The target was a carrier domain-containing protein from Alphaproteobacteria, possibly a single domain of it.

Target sequence: MDPKIADAIAAALSEVTERPVSNVTADMRFDRDFDLDSYMFVQFLLGLEDKVPGLRFDPESIGQAGFNTMGSLADHIAGRVSATGEMADA

Starting nanobody binder, numbered sequentially along the chain: QVKLQESGGGLVQPGGSLRLSCASSVPLSVFTMLGWYRQAPGKQRELVAGIDGDDSVDYADSVKGRFTISRDDAKNTVFLQMNSLTTEDTAVYYCNAVRDPDEGYYVYWGQGTQVTVSS

All structures were modeled, and every effect on binding is a prediction rather than a measurement.

Trial 1 introduced D58R in CDR2 and D100T in CDR3 of the starting design. Binder Asp58 had no consistent contact with the target, and Asp100 only grazed target Ser38. Predicted binding was stronger, and this design became the baseline. Arg58 lay against target Tyr39, which binder Leu47 no longer contacted, while Thr100 remained marginal. Removing negative charge near an acidic target may have helped, although neither substitution was tested alone.

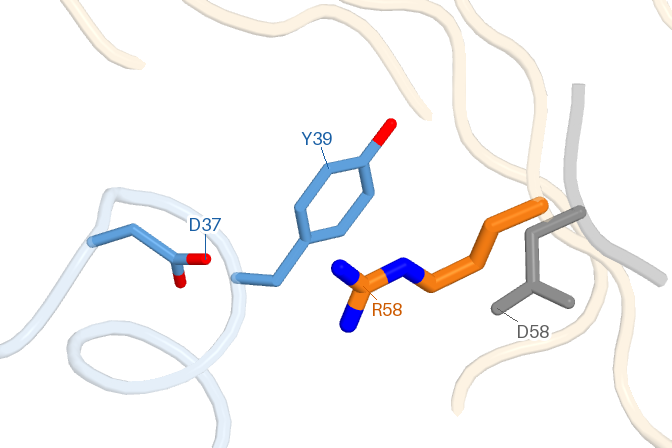
D58R near target Asp37 and Tyr39, with the old side chain in gray, the new one in orange and target residues in blue. Only one of the repeated predictions is pictured each time, with dashes for its possible hydrogen bonds; a bond that most other predictions lack is treated as absent in the text.

Trial 2 tested Y105F in CDR3. Binder Tyr105 rested against target Phe30, Asp31 and Phe41, hydrogen-bonded to the Leu36 backbone, and formed a main-chain hydrogen bond with Phe67. The substitution was predicted to be tolerated, with no gain, and was not kept. Phe105 lost the bond to Leu36 but retained the other interactions and added packing with target Leu36, Asp37 and Ser38. The ring therefore appeared to matter more than its hydroxyl.

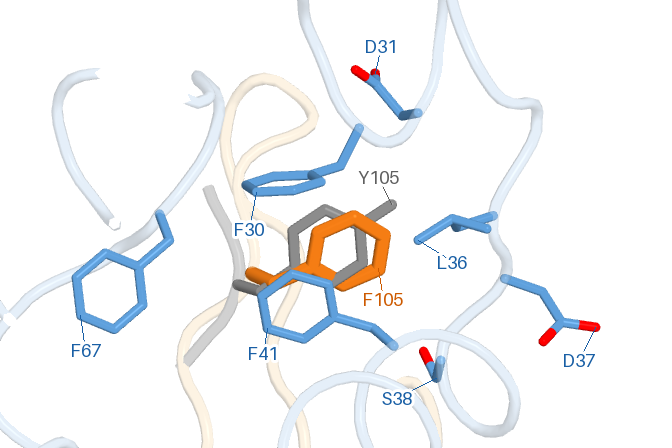
Y105F among target Phe30, Asp31, Leu36, Asp37, Ser38, Phe41 and Phe67.

In trial 3, R58K replaced the binder arginine lying against target Tyr39. Predicted binding was unchanged, and the baseline stood. Lys58 made the same contact, as might be expected of another long, basic side chain, and binder Trp109 gained a hydrogen bond to the backbone of target Phe57.

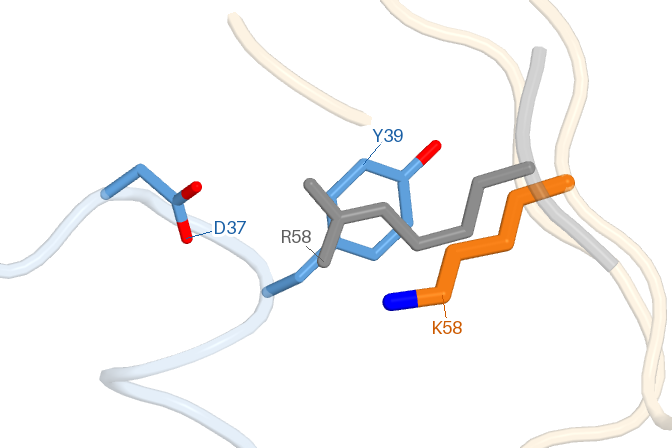
R58K beside target Asp37 and Tyr39.

Trial 4 made S56Q in CDR2, where the serine only brushed target Tyr39. The variant ranked level with the baseline and was set aside. Gln56 was equally peripheral, probably leaving its extra length unused. Elsewhere, binder Val107 picked up a contact with target Val42.

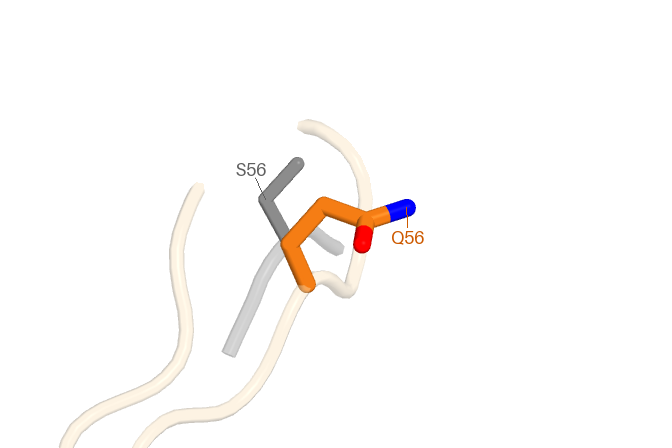
S56Q, with no target residue near enough to be drawn.

Trial 5 combined R58I, N96I and Y106F. Binder Arg58 contacted target Tyr39, while in CDR3 Asn96 lightly touched target Val42 and Tyr106 covered Ala65 and Gly66. Together they left predicted binding unchanged, and none was retained. Ile58 and Phe106 preserved the earlier contacts, Ile96 sat more firmly against Val42, and binder Arg45 formed a salt bridge with target Glu49. Neither the charge at 58 nor the hydroxyl at 106 seemed essential, though opposing effects could have canceled.

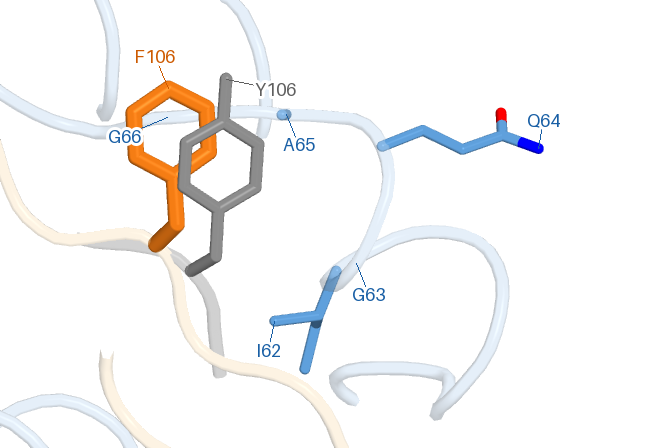
Y106F alongside target Ile62, Gly63, Gln64, Ala65 and Gly66.

Trial 6 examined G50D in CDR2, where the glycine backbone hydrogen-bonded to target Tyr39. This was predicted to be neutral and was not adopted. Asp50 lost that bond and scarcely reached Tyr39. However, binder Leu47 regained contact with Tyr39 and binder Tyr37 hydrogen-bonded to target Gln43, which may have compensated.

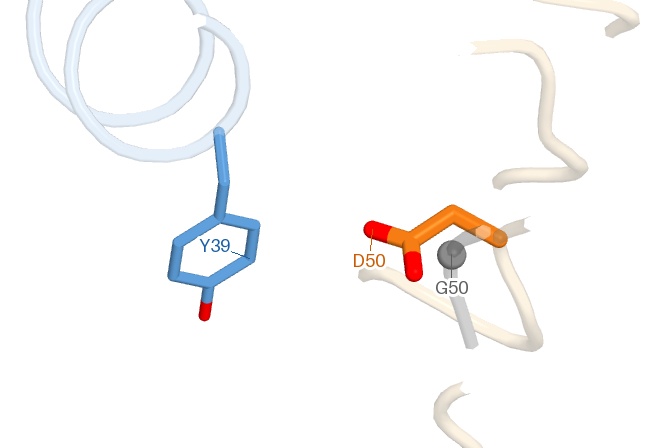
G50D next to target Tyr39.

Trial 7 paired Y105L with V107I in CDR3. Binder Tyr105 contacted target Phe30, Asp31, Leu36, Phe41 and Phe67, and Val107 sat against the hydrophobic target residues Phe41, Leu45 and Ile62. Predicted binding was weaker, so both were discarded. Leu105 kept only the Phe41 contact and the main-chain bond to Phe67. Ile107 gained a main-chain bond to target Ala65 but lost Ile62, and binder Tyr108 parted from target Gly63. Leucine probably could not fill the space left by the ring, although the bulkier residue at 107 may also have shifted the loop.

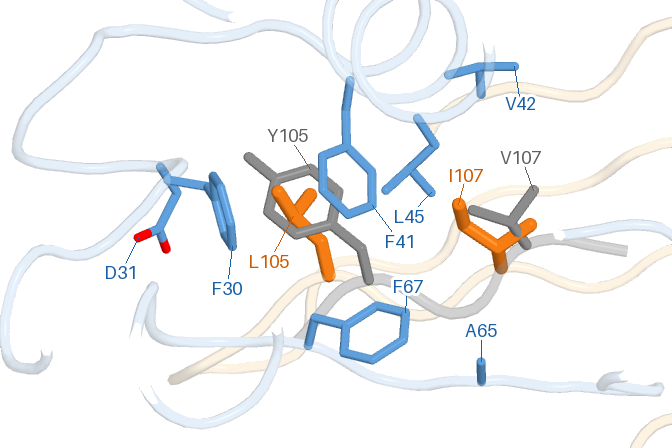
Y105L and V107I with target Phe30, Asp31, Phe41, Val42, Leu45, Ala65 and Phe67.

Trial 8 tested N96I alone, replacing the asparagine at the edge of target Val42. The design ranked no better or worse, and the baseline was kept. Ile96 pressed against Val42, binder Leu47 reached target Tyr39 and Val42, and binder Arg45 paired with target Glu49. Binder Tyr37 and Trp109 both lost Val42, suggesting that packing around this valine was redistributed rather than increased.

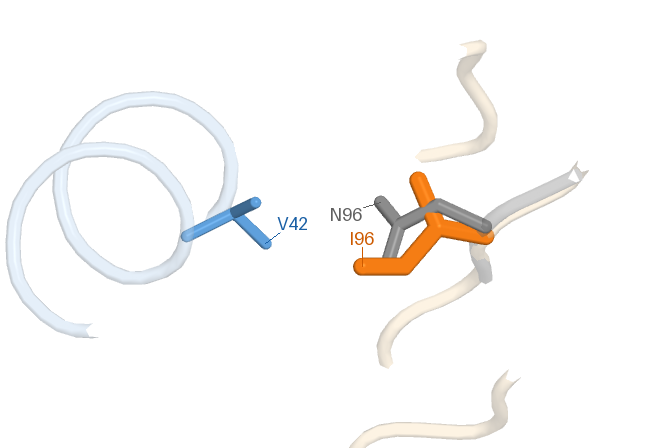
N96I facing target Val42.

Trial 9 returned to the binder arginine beside target Tyr39 with R58Q. The substitution was predicted to be tolerated without benefit and was dropped. Gln58 was uncharged and made only slight contact with Tyr39, implying that the arginine's charge and packing contributed little.

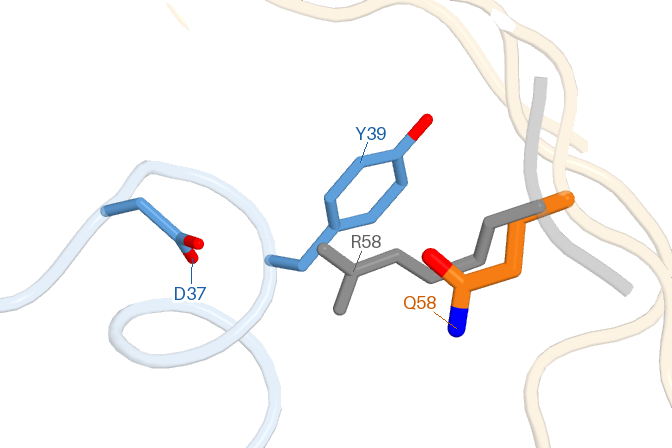
R58Q near target Asp37 and Tyr39.

Trial 10 applied Y105N, Y106L and V107T to consecutive CDR3 residues. Binder Tyr105 and Val107 both contacted target Phe41 and its surroundings, and Tyr106 lay over target Ala65 and Gly66. The combination was predicted to be severely damaging and was rejected. The binder could not be placed reliably on the target, so no new contacts could be assigned. Removing the aromatic rings and introducing polar groups at a hydrophobic patch probably undermined the main anchor, but individual effects could not be separated.

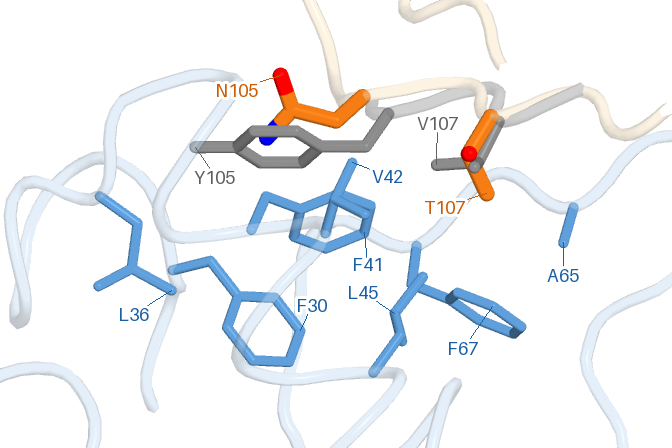
Y105N and V107T with target Phe30, Leu36, Phe41, Val42, Leu45, Ala65 and Phe67.

Trial 11 made G104L in CDR3, where the glycine only skimmed target Phe67 and Asn68. Predicted binding improved, and the variant became the baseline. Leu104 settled against both residues, probably covering surface that glycine, with no side chain, had left exposed. The binder's N-terminus also engaged target Gln64, through Gln1 packing and a Val2 backbone hydrogen bond, and binder Arg45 formed the salt bridge with target Glu49.

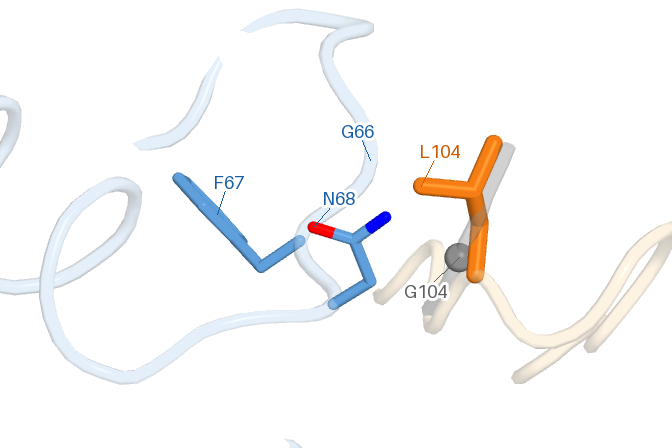
G104L beside target Gly66, Phe67 and Asn68.

Trial 12 introduced V30I at a CDR1 position with no persistent target contact. Predicted binding did not change, and the valine was kept. Ile30 also stayed clear of the target, so its added bulk presumably had nothing to bury.

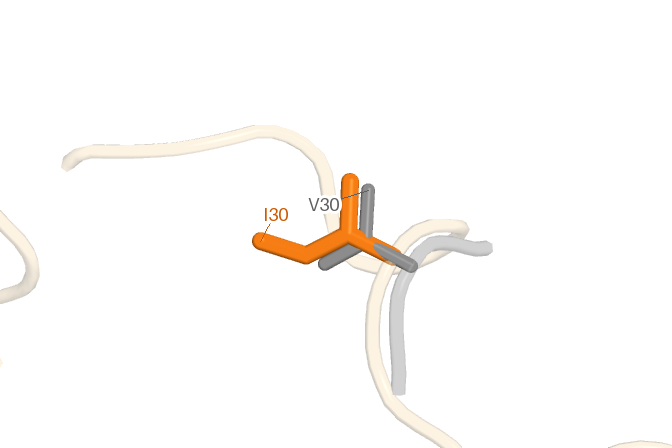
V30I, with no target residue within drawing range.

Trial 13 combined M33L in CDR1, D55G in CDR2 and E103G in CDR3. Binder Met33 contacted target Ser38 and Tyr39, and Asp55 lay off the interface. Binder Glu103 formed a salt bridge with target Arg29 but also sat close to the like-charged Asp31. This design ranked better, and all three substitutions entered the baseline. Leu33 kept the methionine's contacts, Gly55 remained apart from the target, and Gly103 only brushed it. Binder Leu104 additionally reached target Gly66, and binder Gln111 reached Pro59. Relief of repulsion from Asp31 may have outweighed the lost salt bridge, but no substitution was isolated.

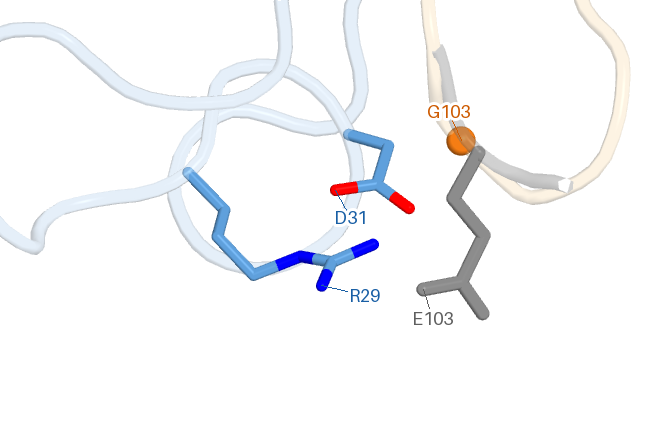
E103G near target Arg29 and Asp31.

Trial 14 tested T32I in CDR1, where the threonine hydrogen-bonded to target Ser38. Predicted binding was greatly reduced, and the substitution was rejected. Ile32 touched Ser38 but had no hydroxyl with which to bond. Other interactions also disappeared, between binder Tyr37 and target Gln43, binder Val98 and target Ser38, and the packing of binder Tyr105 with target Leu36. A small polar side chain here probably both satisfied Ser38 and let the surrounding surfaces sit closely together.

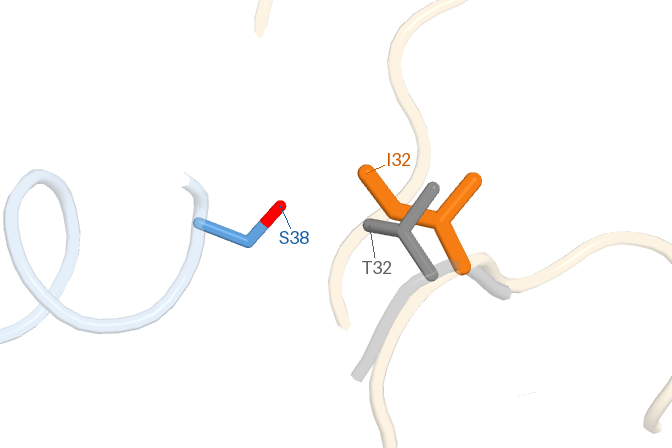
T32I facing target Ser38.

In trial 15, V57T altered a CDR2 residue that did not engage the target. It was predicted to be neutral and was not carried forward. Thr57, similar in shape to valine, likewise found no target partner, which probably explained the lack of effect.

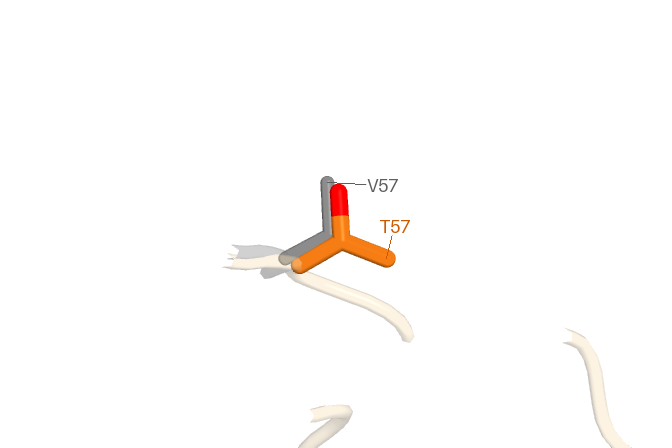
V57T, with no target residue close enough to appear.

Trial 16 combined R58Y, G103R and Y105M. Binder Arg58 lay against target Tyr39, and Gly103 hovered near target Arg29 and Asp31. Binder Tyr105 contacted target Phe30, Asp31, Leu36 and Phe41, hydrogen-bonding to the backbones of Asp31, Leu36 and Phe67. The variant ranked far worse, leaving the baseline in place. Tyr58 lost contact with the target, while Arg103 formed a salt bridge with Asp31. Met105 touched target Asp37 and Phe41 and kept only the main-chain bond to Phe67. Loss of the ring at 105 was a plausible cause, consistent with trials 7 and 10, although each involved other substitutions.

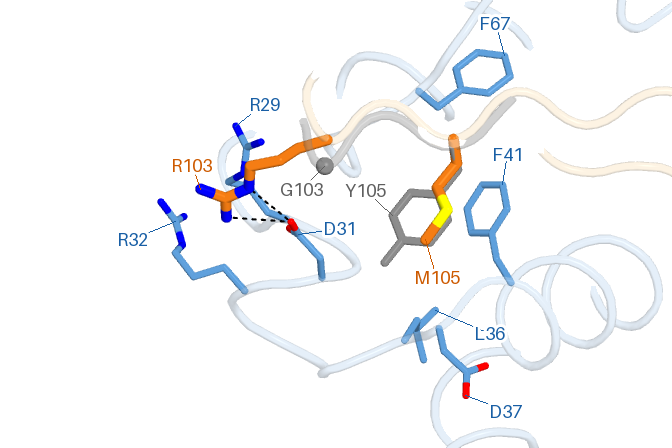
Y105M and G103R with target Arg29, Asp31, Arg32, Leu36, Asp37, Phe41 and Phe67.

Trial 17 made R58N, shortening the binder side chain that rested on target Tyr39. Predicted binding was unchanged, and arginine was retained. Asn58 still reached Tyr39, although binder Tyr37 lost its hydrogen bond to target Gln43. Since asparagine resembles the original aspartate without its charge, any benefit at this position in trial 1 may have come from removing the acid.

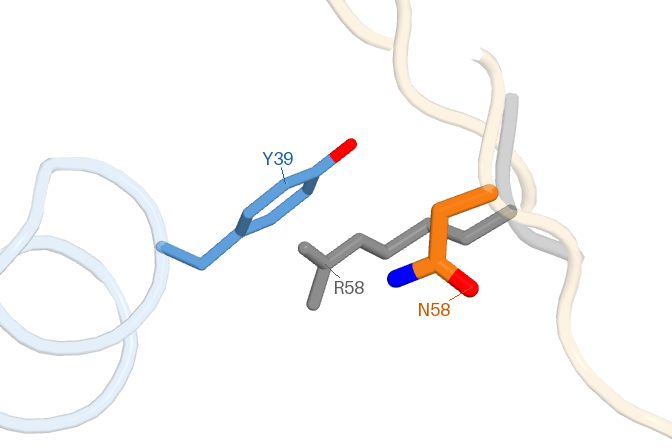
R58N beside target Tyr39.

Trial 18 introduced T100V, L104R and Y108A in CDR3. Binder Thr100 grazed target Ser38, Leu104 covered target Gly66, Phe67 and Asn68, and Tyr108 contacted target Gln64. The set was predicted to be tolerated but not advantageous, and was not kept. Val100 stayed marginal, while Arg104 preserved the leucine's packing and hydrogen-bonded to Asn68 and the Gly66 backbone. Ala108 and binder Val2 lost Gln64, and binder Tyr105 lost its packing with target Leu36. Gains at 104 may have offset these losses.

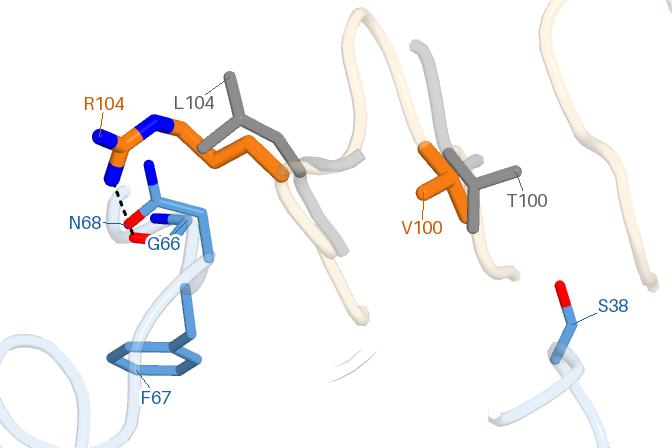
L104R and T100V with target Ser38, Gly66, Phe67 and Asn68.

Trial 19 tested P101E at a CDR3 position without lasting target contact. The substitution was predicted to be advantageous and was adopted. Glu101 also stayed off the target, and binder Tyr106 and Gln111 lost contact with target Gln64 and Pro59, respectively. The contacts did not explain the gain, though replacing proline may have freed the loop backbone.

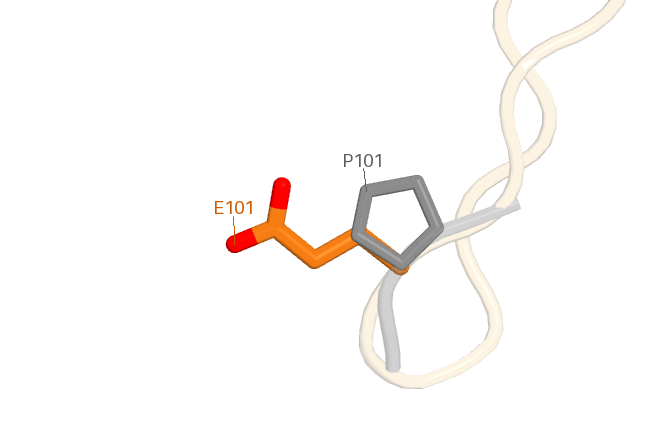
P101E, with no target residue near enough to be shown.

The trial 19 design was the best overall, carrying M33L, D55G, D58R, D100T, P101E, E103G and G104L. Its predicted binding was much stronger than that of the starting design, and its interface was modeled with confidence.

Final binder sequence: QVKLQESGGGLVQPGGSLRLSCASSVPLSVFTLLGWYRQAPGKQRELVAGIDGDGSVRYADSVKGRFTISRDDAKNTVFLQMNSLTTEDTAVYYCNAVRTEDGLYYVYWGQGTQVTVSS

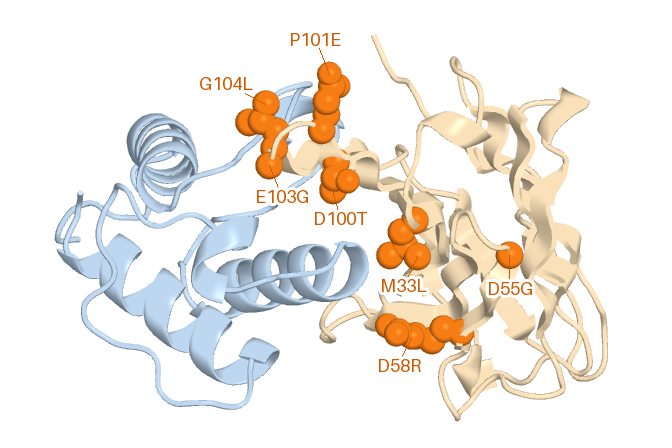
The final complex, with the target in pale blue, the binder in pale orange and side chains that differ from the start as orange spheres.

Overall, the predictions favored a CDR3 anchor around target Phe41 and along the loop from Gln64 to Asn68. This comprised an aromatic residue at binder position 105, either tyrosine or phenylalanine, a ring at 106, and valine at 107 against target Phe41, Leu45 and Ile62. Position 104 favored a substantial side chain over glycine, with leucine advantageous and arginine tolerated in combination. In CDR1, the models favored threonine at 32, hydrogen-bonded to target Ser38, beside a hydrophobic residue at 33.

The binder framework completed the modeled interface, although it was never varied. Its Tyr37, Leu47 and Trp109 lay along the target helix bearing Tyr39, Val42 and Leu46, and its Arg45 paired with target Glu49. Binder Gln39 and Tyr94 hydrogen-bonded to target Arg56, and binder Gln44 to target Asp50.

Binder position 58 accepted varied basic or neutral residues, and the substitutions tried at 30, 50, 56, 57 and 96 offered no predicted gain. The predictions argued against a bulkier nonpolar residue at 32 and against losing the ring at 105 or stripping the hydrophobic character of 105 to 107. More tentatively, they disfavored acidic residues at 58, 100 and 103, although glutamate was favored over proline at 101, away from the target surface.